Nanobody variants against a DUF4143 domain-containing protein

The site on this DUF4143 domain-containing protein from Actinomycetes poses a mixed chemical problem. Aliphatic side chains on its strands adjoin a short helix bearing a tryptophan, with charged residues and backbone polar groups among them. A binder has to cover the greasy surface without stranding the polar groups. All structures and binding outcomes here come from computation, and none has been measured.

Target sequence: MDVILENRQRQVVAIEVKAASTVRSDDFTGLRRVADRLGDDLIAGIVLYTGTSTLPFGDRMRAVPVSALWQL

Starting nanobody: QVQLQESGGGLVQAGGSLRLSCAASGGTSSIFANGWFRQAPGKEREFVAASIVSVGKTYYADSVRGRFTISRDNAKNTVYLEMNSLKPEDTAVYYCAAAVVRGIVSGGLPTLSFWGQGTQVTVSS

Here is the predicted structure of the unmutated complex.
Amino acid sequence: MDVILENRQRQVVAIEVKAASTVRSDDFTGLRRVADRLGDDLIAGIVLYTGTSTLPFGDRMRAVPVSALWQL
Amino acid sequence: QVQLQESGGGLVQAGGSLRLSCAASGGTSSIFANGWFRQAPGKEREFVAASIVSVGKTYYADSVRGRFTISRDNAKNTVYLEMNSLKPEDTAVYYCAAAVVRGIVSGGLPTLSFWGQGTQVTVSS
Repeated sequence: MDVILENRQRQVVAIEVKAASTVRSDDFTGLRRVADRLGDDLIAGIVLYTGTSTLPFGDRMRAVPVSALWQL
Repeated sequence: QVQLQESGGGLVQAGGSLRLSCAASGGTSSIFANGWFRQAPGKEREFVAASIVSVGKTYYADSVRGRFTISRDNAKNTVYLEMNSLKPEDTAVYYCAAAVVRGIVSGGLPTLSFWGQGTQVTVSS
């Protein structure tokens, strides 16, 4: 787990950085552990990757293209 | 308000090297990620490289992996793209980009995007 973002309401987004174009359920193991520890405070677990699509991986978990940070 | 200015573009022979620079100013401590994109005539702008500022981890498009390196000098608020083993198909206008996280909301990580005006790279055969 590489990045934790937290706002003033103690809402947390956890981000894992993966330098690959494919994502598997195993890539979310660490993020799911954070979700178990934080409960409802974790609002999203994100794997940033080099693929082209945002893909869901269960409750509050998704893979997001790094290029999507610039909405292209 | 982040402002970005590219430099270092030019004409180079195939197999050559160039280093692009991107000087950042205004609100630079809020930058989440830096990126480089490029656009060749008649094509859509495409992703080249990115770096996540807090952890220094990098991403590359498959077409440039092993030839291009993104780096950052935090003291100078400057991002670099070192381009080696250049090919004619690398010819494009190269744009520096920055992403700032706007907030944290359910389902997403919305950002503000900032772009430089671009610098031309031409690779002759």

Numbering is sequential along each chain rather than by an antibody scheme. Mutations are always in the binder, and each variant is compared with the incumbent, the best design so far. Initially, residues from the framework and all three CDRs surround target Trp70, while CDR2 and CDR3 also reach the target's strands.

1. p.Ala97Pro + p.Ser106Asn. In CDR3, Ala97 rests against target Trp70 and Ser106 grazes target Ile43. The variant ranks about level with the starting design, which remains the incumbent. Pro97 and Asn106 make the same contacts as their predecessors, suggesting that a compact ring fits beside the tryptophan.

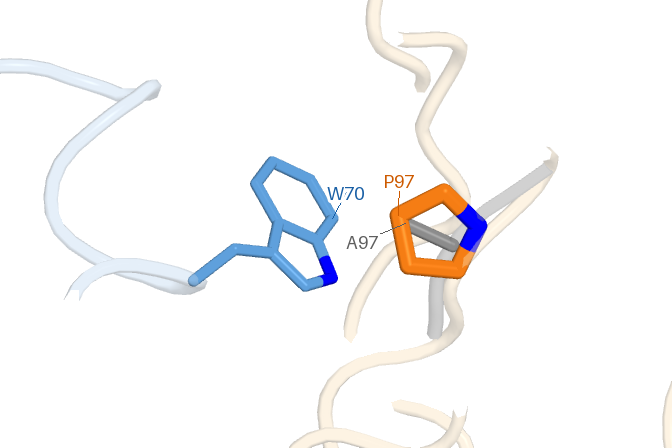
Close-up of p.Ala97Pro beside Trp70, with the old side chain gray, the new one orange and target residues blue. Only one of the repeated predictions is pictured each time, with dashes for its possible hydrogen bonds; a bond that most other predictions lack is treated as absent in the text.

2. p.Asn34Val. This CDR1 asparagine only brushes target Trp70. The ranking is essentially unchanged. Valine stays just as peripheral, so its nonpolar surface probably has little to cover. The hydrogen bond from the backbone of binder Gly107 to target Arg62 disappears without evident cost.

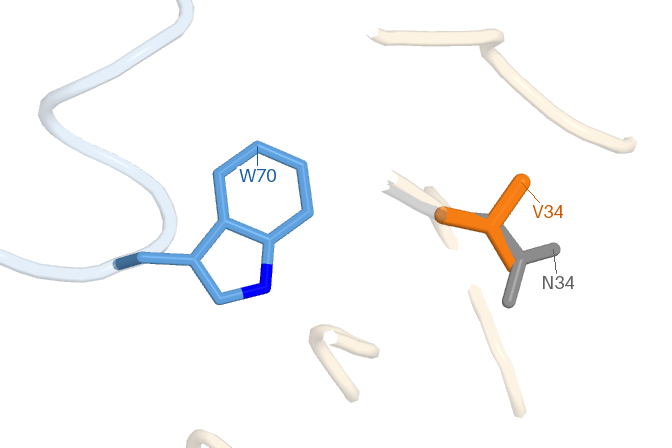
The p.Asn34Val site with target Trp70.

3. p.Ala99Ser. Ala99 in CDR3 lies against target Leu69 and Trp70. The mutation is expected neither to help nor to hurt. Serine keeps both contacts and hydrogen-bonds to the Leu69 backbone, while binder Thr111 gains contacts with Leu69 and Gln71. The new bond may only repay the cost of taking a hydroxyl out of water.

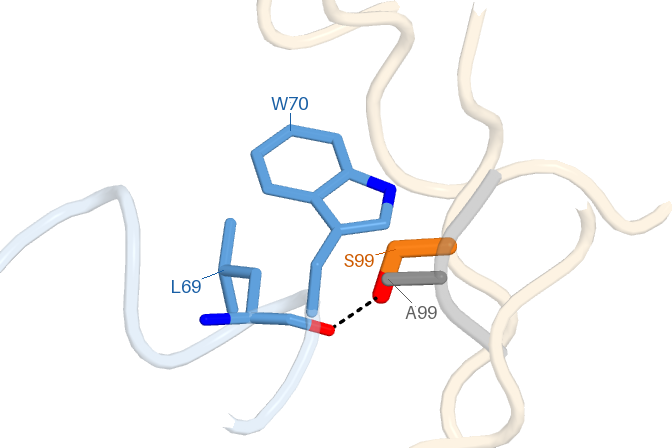
The p.Ala99Ser site with target Leu69 and Trp70.

4. p.Leu109Arg. Leu109 in CDR3 makes a nonpolar contact with target Leu5. This variant ranks far lower. Arginine leaves Leu5 and hydrogen-bonds to target Gln71, and binder Gly107 loses its bond to Arg62. Several contacts appear elsewhere, but they apparently cannot make up for replacing a leucine with a charge beside hydrophobic surface.

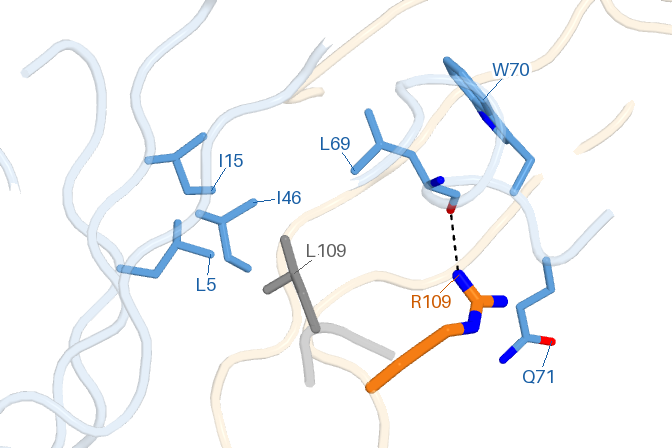
View of p.Leu109Arg among target Leu5, Ile15, Ile46, Leu69, Trp70 and Gln71.

5. p.Thr111Ser. The CDR3 threonine hydrogen-bonds to the backbone of target Leu69. The ranking hardly moves. Serine preserves that bond as neighboring contacts with Leu69 reshuffle, so the threonine's methyl group appears dispensable.

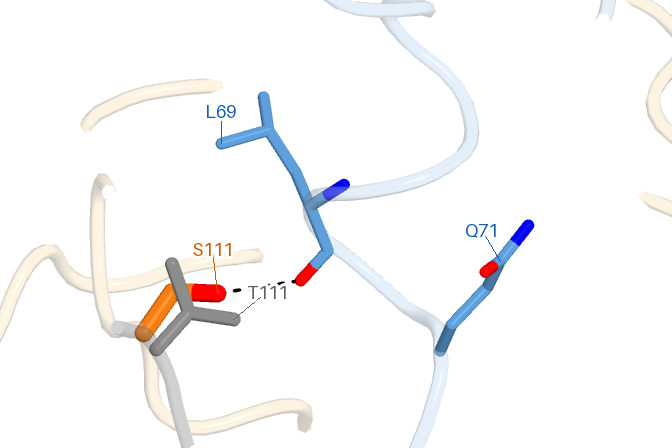
View of p.Thr111Ser with target Leu69 and Gln71.

6. p.Ser113Trp. Ser113, late in CDR3, sits against target Trp70. The mutation is expected to hurt badly. The binder can no longer be placed on the target with confidence, so its contacts cannot be interpreted. Plausibly, a second indole has no room in this space.

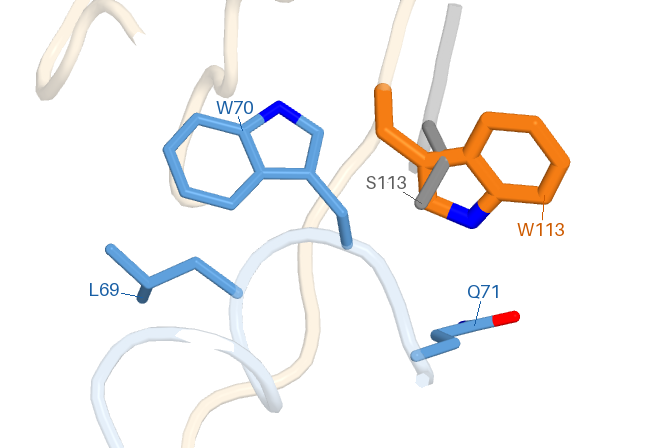
The p.Ser113Trp site with target Leu69, Trp70 and Gln71.

7. p.Asn34His + p.Val105Ile. Asn34 in CDR1 lies at the fringe of target Trp70, and Val105 in CDR3 at the fringe of target Ile43. Together the mutations leave the rank about where it was. Both replacements remain marginal, though binder Thr111 gains contact with Leu69. As with valine earlier, position 34 seems too peripheral for its chemistry to matter much.

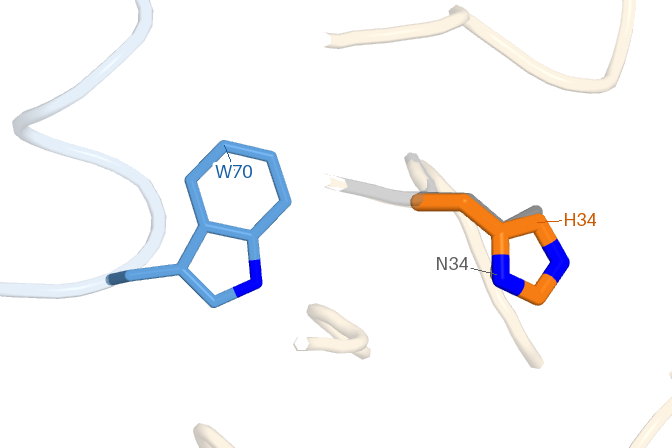
Close-up of p.Asn34His near target Trp70.

8. p.Val101Ile. Val101 in CDR3 just reaches target Leu5. The variant ties, roughly, with the incumbent. Isoleucine makes fuller contact with Leu5, and binder Phe32 and Thr111 pick up target Leu48 and Leu69, respectively. The contacts do not explain why this brings no advantage.

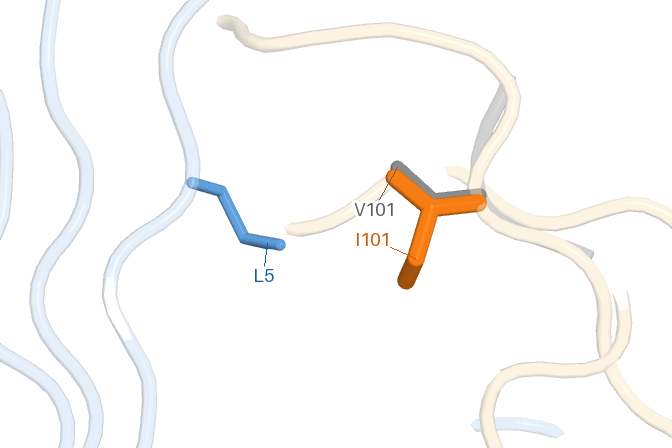
Close-up of p.Val101Ile with target Leu5.

9. p.Val55Lys. Val55 in CDR2 skims target Asp2 and Val3. The variant ranks lower. Lysine lies along Asp2 without forming a salt bridge. Binder Lys57 already pairs with that carboxylate, so a second, longer cation may add crowding and repulsion for little return.

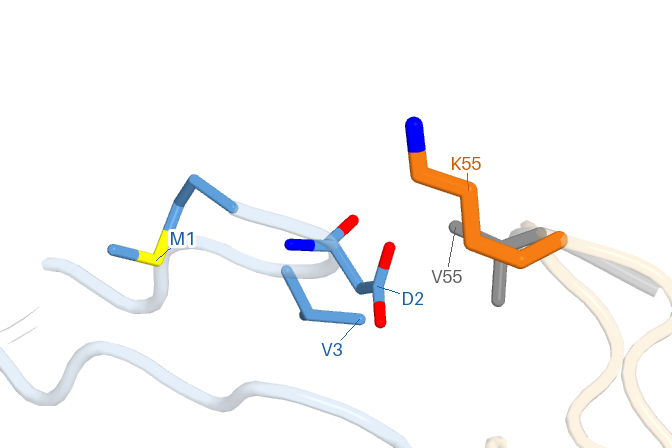
View of p.Val55Lys beside target Met1, Asp2 and Val3.

10. p.Val55Leu + p.Ser113Thr. Val55 in CDR2 lightly touches target Asp2 and Val3, while Ser113 in CDR3 meets target Trp70. This pair is expected to hurt. Leu55 presses against Asp2, Val3 and Val17, and Thr113 stays on Trp70, but the salt bridge from binder Lys57 to Asp2 and the bond from binder Gly107 to Arg62 are lost. Added bulk at either position could be responsible, and this variant cannot separate them.

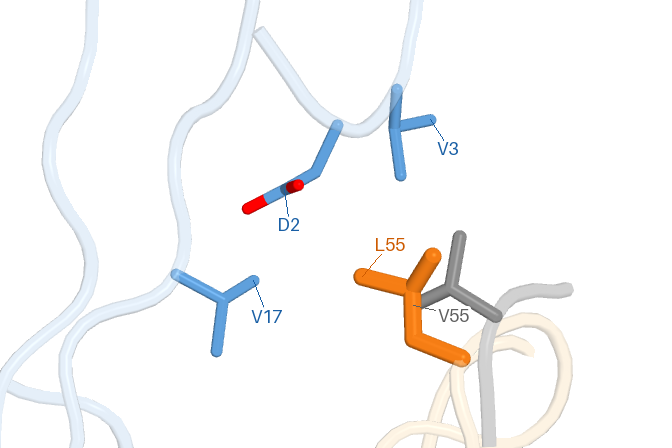
View of p.Val55Leu with target Asp2, Val3 and Val17.

11. p.Ile104Asn. Ile104 in CDR3 covers target Leu5, Glu6, Val13 and Ile43. The result ranks below the incumbent. Asparagine finds no lasting partner on the target, and binder Phe37 and Ala99 lose touch with Leu72 and Leu69, respectively. A short, polar amide probably makes a poor cover for this largely aliphatic patch.

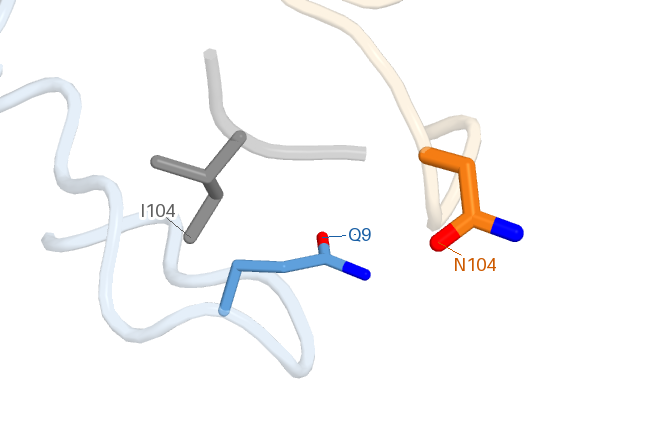
The p.Ile104Asn site near target Gln9, with the old binder superimposed on the new pose.

12. p.Thr58Val + p.Ser106Pro. Thr58 in CDR2 makes glancing contact with target Ala19, as Ser106 in CDR3 does with target Ile43. The variant ranks higher and becomes the incumbent, carrying both mutations forward. Val58 remains marginal, and Pro106 lightly touches Ile43, Ala44 and Arg62. Binder Thr111 gains contact with Leu69, while binder Gly107 loses its bond to Arg62. Proline may stiffen the loop, but the contacts explain little and neither mutation can be credited alone.

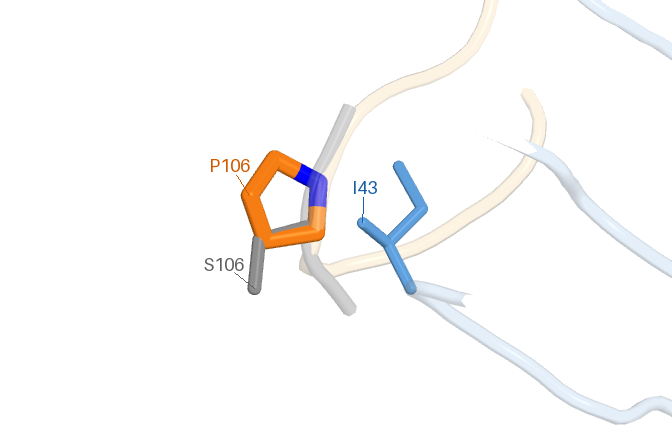
Close-up of p.Ser106Pro beside target Ile43.

13. p.Ile104Leu. In the new incumbent, CDR3 Ile104 lies across target Leu5, Glu6, Asn7, Gln11, Val12 and Val13. The mutation is expected to help, and it is kept. Leucine contacts Leu5, Glu6, Asn7 and Val13, and the backbone of binder Gly107 now hydrogen-bonds to the Ile43 backbone and to Arg62. Leucine retains the nonpolar character that asparagine lacked, and moving the branch away from the backbone may let the loop settle better.

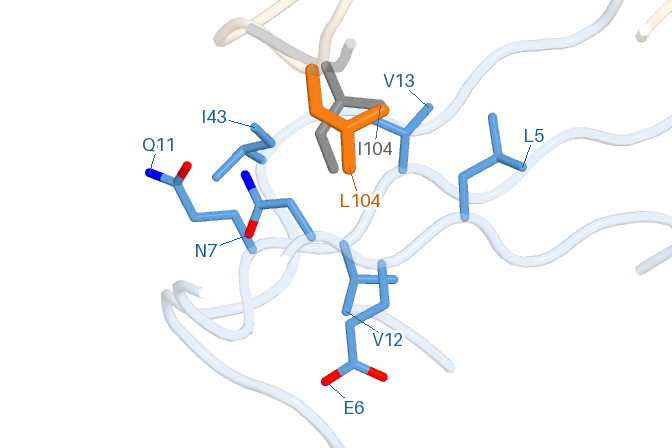
Close-up of p.Ile104Leu with target Leu5, Glu6, Asn7, Gln11, Val12, Val13 and Ile43.

14. p.Ala33Leu. The methyl group of CDR1 Ala33 meets target Trp70. This variant ranks lower than the incumbent. Leucine reaches Val66 and Leu69 as well as Trp70, but binder Ala99 loses Leu69. The larger side chain seems to compete with its neighbor for space along the helix.

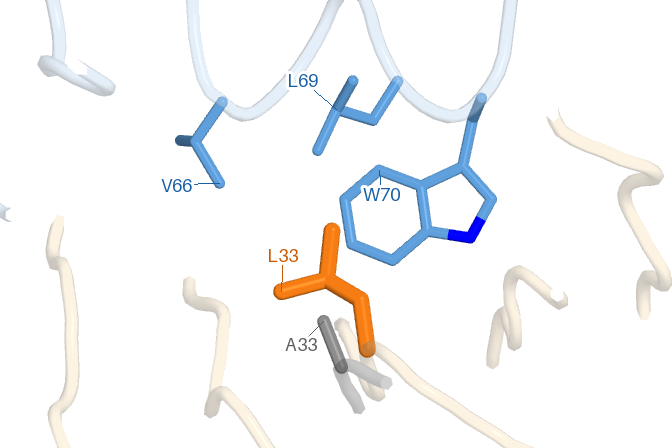
The p.Ala33Leu site with target Val66, Leu69 and Trp70.

15. p.Ala97Lys. Ala97, at the base of CDR3, abuts target Trp70. The rank drops far below the incumbent's. Lysine still touches Trp70, but the backbone of binder Ala98 loses its hydrogen bond to that residue. Binder Phe47 also leaves Ser67, and binder Gly107 loses its bond to Ile43. A long, charged chain likely disturbs a space that accepts alanine or proline.

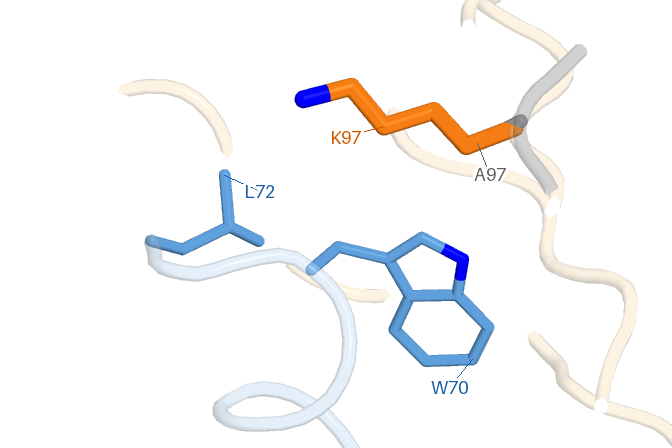
View of p.Ala97Lys with target Trp70 and Leu72.

16. p.Gly107Ser. The backbone of CDR3 Gly107 hydrogen-bonds to the backbone of target Ile43 and to target Arg62. Serine ranks higher and is carried forward. It gives up both bonds and only grazes Arg62, but the backbone of binder Pro106 takes over the bond to Arg62, and binder Leu109 and Thr111 close onto Leu69. The predicted benefit probably comes from a reseated loop more than from the hydroxyl itself.

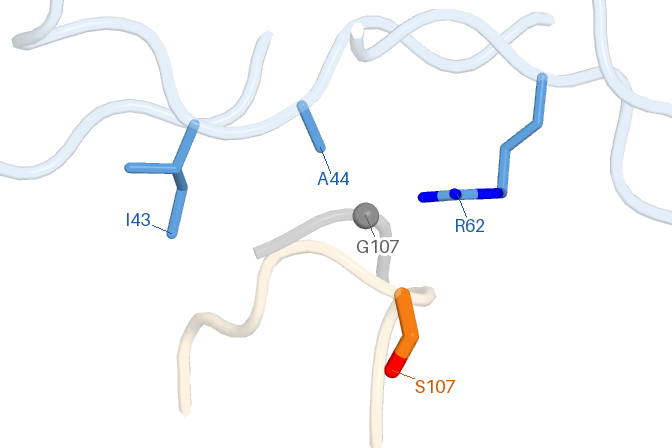
View of p.Gly107Ser with target Ile43, Ala44 and Arg62.

17. p.Ala97Ile. Ala97 in CDR3 still rests on target Trp70. The mutation is expected to hurt, so the incumbent stands. Isoleucine keeps that contact and nothing else changes visibly, leaving the loss unexplained by contacts. Taken with proline and lysine, it suggests a limit on size that applies even to uncharged side chains.

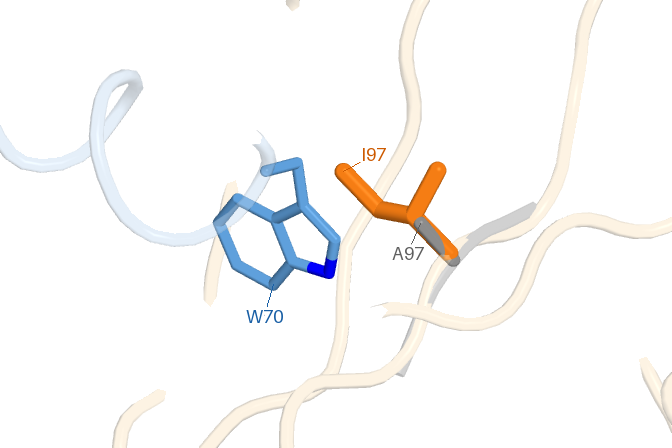
Close-up of p.Ala97Ile against target Trp70.

18. p.Gly35Lys. Gly35 in CDR1 makes only slight contact with target Trp70. The variant ranks much lower. Lysine lies against Trp70 and hydrogen-bonds to the Leu69 backbone, but binder Ala33 loses Trp70, Phe47 loses Val66, and Lys57 no longer lies against Asp2. Inserting a long cation where there was no side chain probably shifts the binder on the helix.

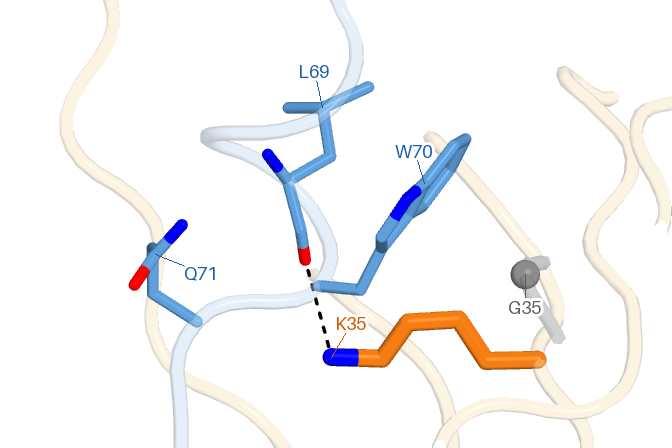
Close-up of p.Gly35Lys with target Leu69, Trp70 and Gln71.

The best design overall is variant 16, carrying p.Thr58Val + p.Ile104Leu + p.Ser106Pro + p.Gly107Ser. It ranks far higher than the starting nanobody, and its interface is predicted with confidence.

Final nanobody: QVQLQESGGGLVQAGGSLRLSCAASGGTSSIFANGWFRQAPGKEREFVAASIVSVGKVYYADSVRGRFTISRDNAKNTVYLEMNSLKPEDTAVYYCAAAVVRGLVPSGLPTLSFWGQGTQVTVSS

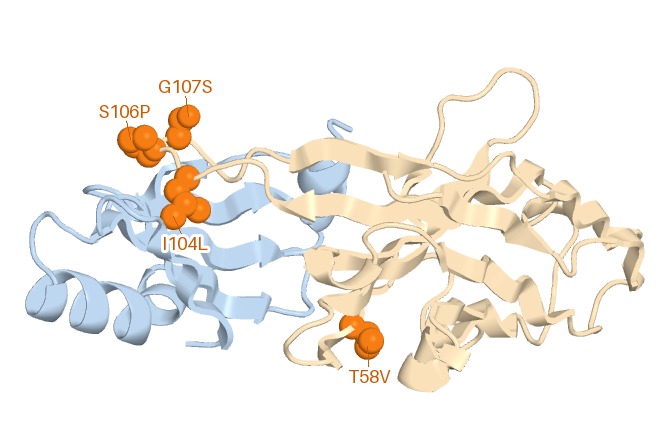
The whole final complex, with the target pale blue, the binder pale orange and side chains that differ from the start as orange spheres.

For this target, the predictions favor a close-fitting pocket around Trp70. Binder Ala33, Ala50, Ala97, Ala99 and Ser113 supply small side chains, Phe37 and Trp115 provide aromatic walls that also meet Leu72, and the Ala98 backbone supplies a hydrogen bond. Nearby, binder Phe32 and Leu109 cover target Ile15 and Leu69, Phe47 rests on Val66 and Ser67, and a hydroxyl at 111 bonds to the Leu69 backbone.

On the strands, the predictions favor an aliphatic residue at binder position 104, preferably leucine, over target Leu5 and Val13, followed by a loop containing Pro106 and Ser107. Binder Tyr59 spans the surface around Val17 and Leu48, and Lys57 pairs with Asp2, although neither was varied.

The changes to avoid are added bulk at binder positions 33, 35, 97 and 113, long cations at 35, 55, 97 and 109, and a polar amide at 104. An extra contact or hydrogen bond does not by itself improve predicted binding, particularly when it displaces a neighbor that already fits.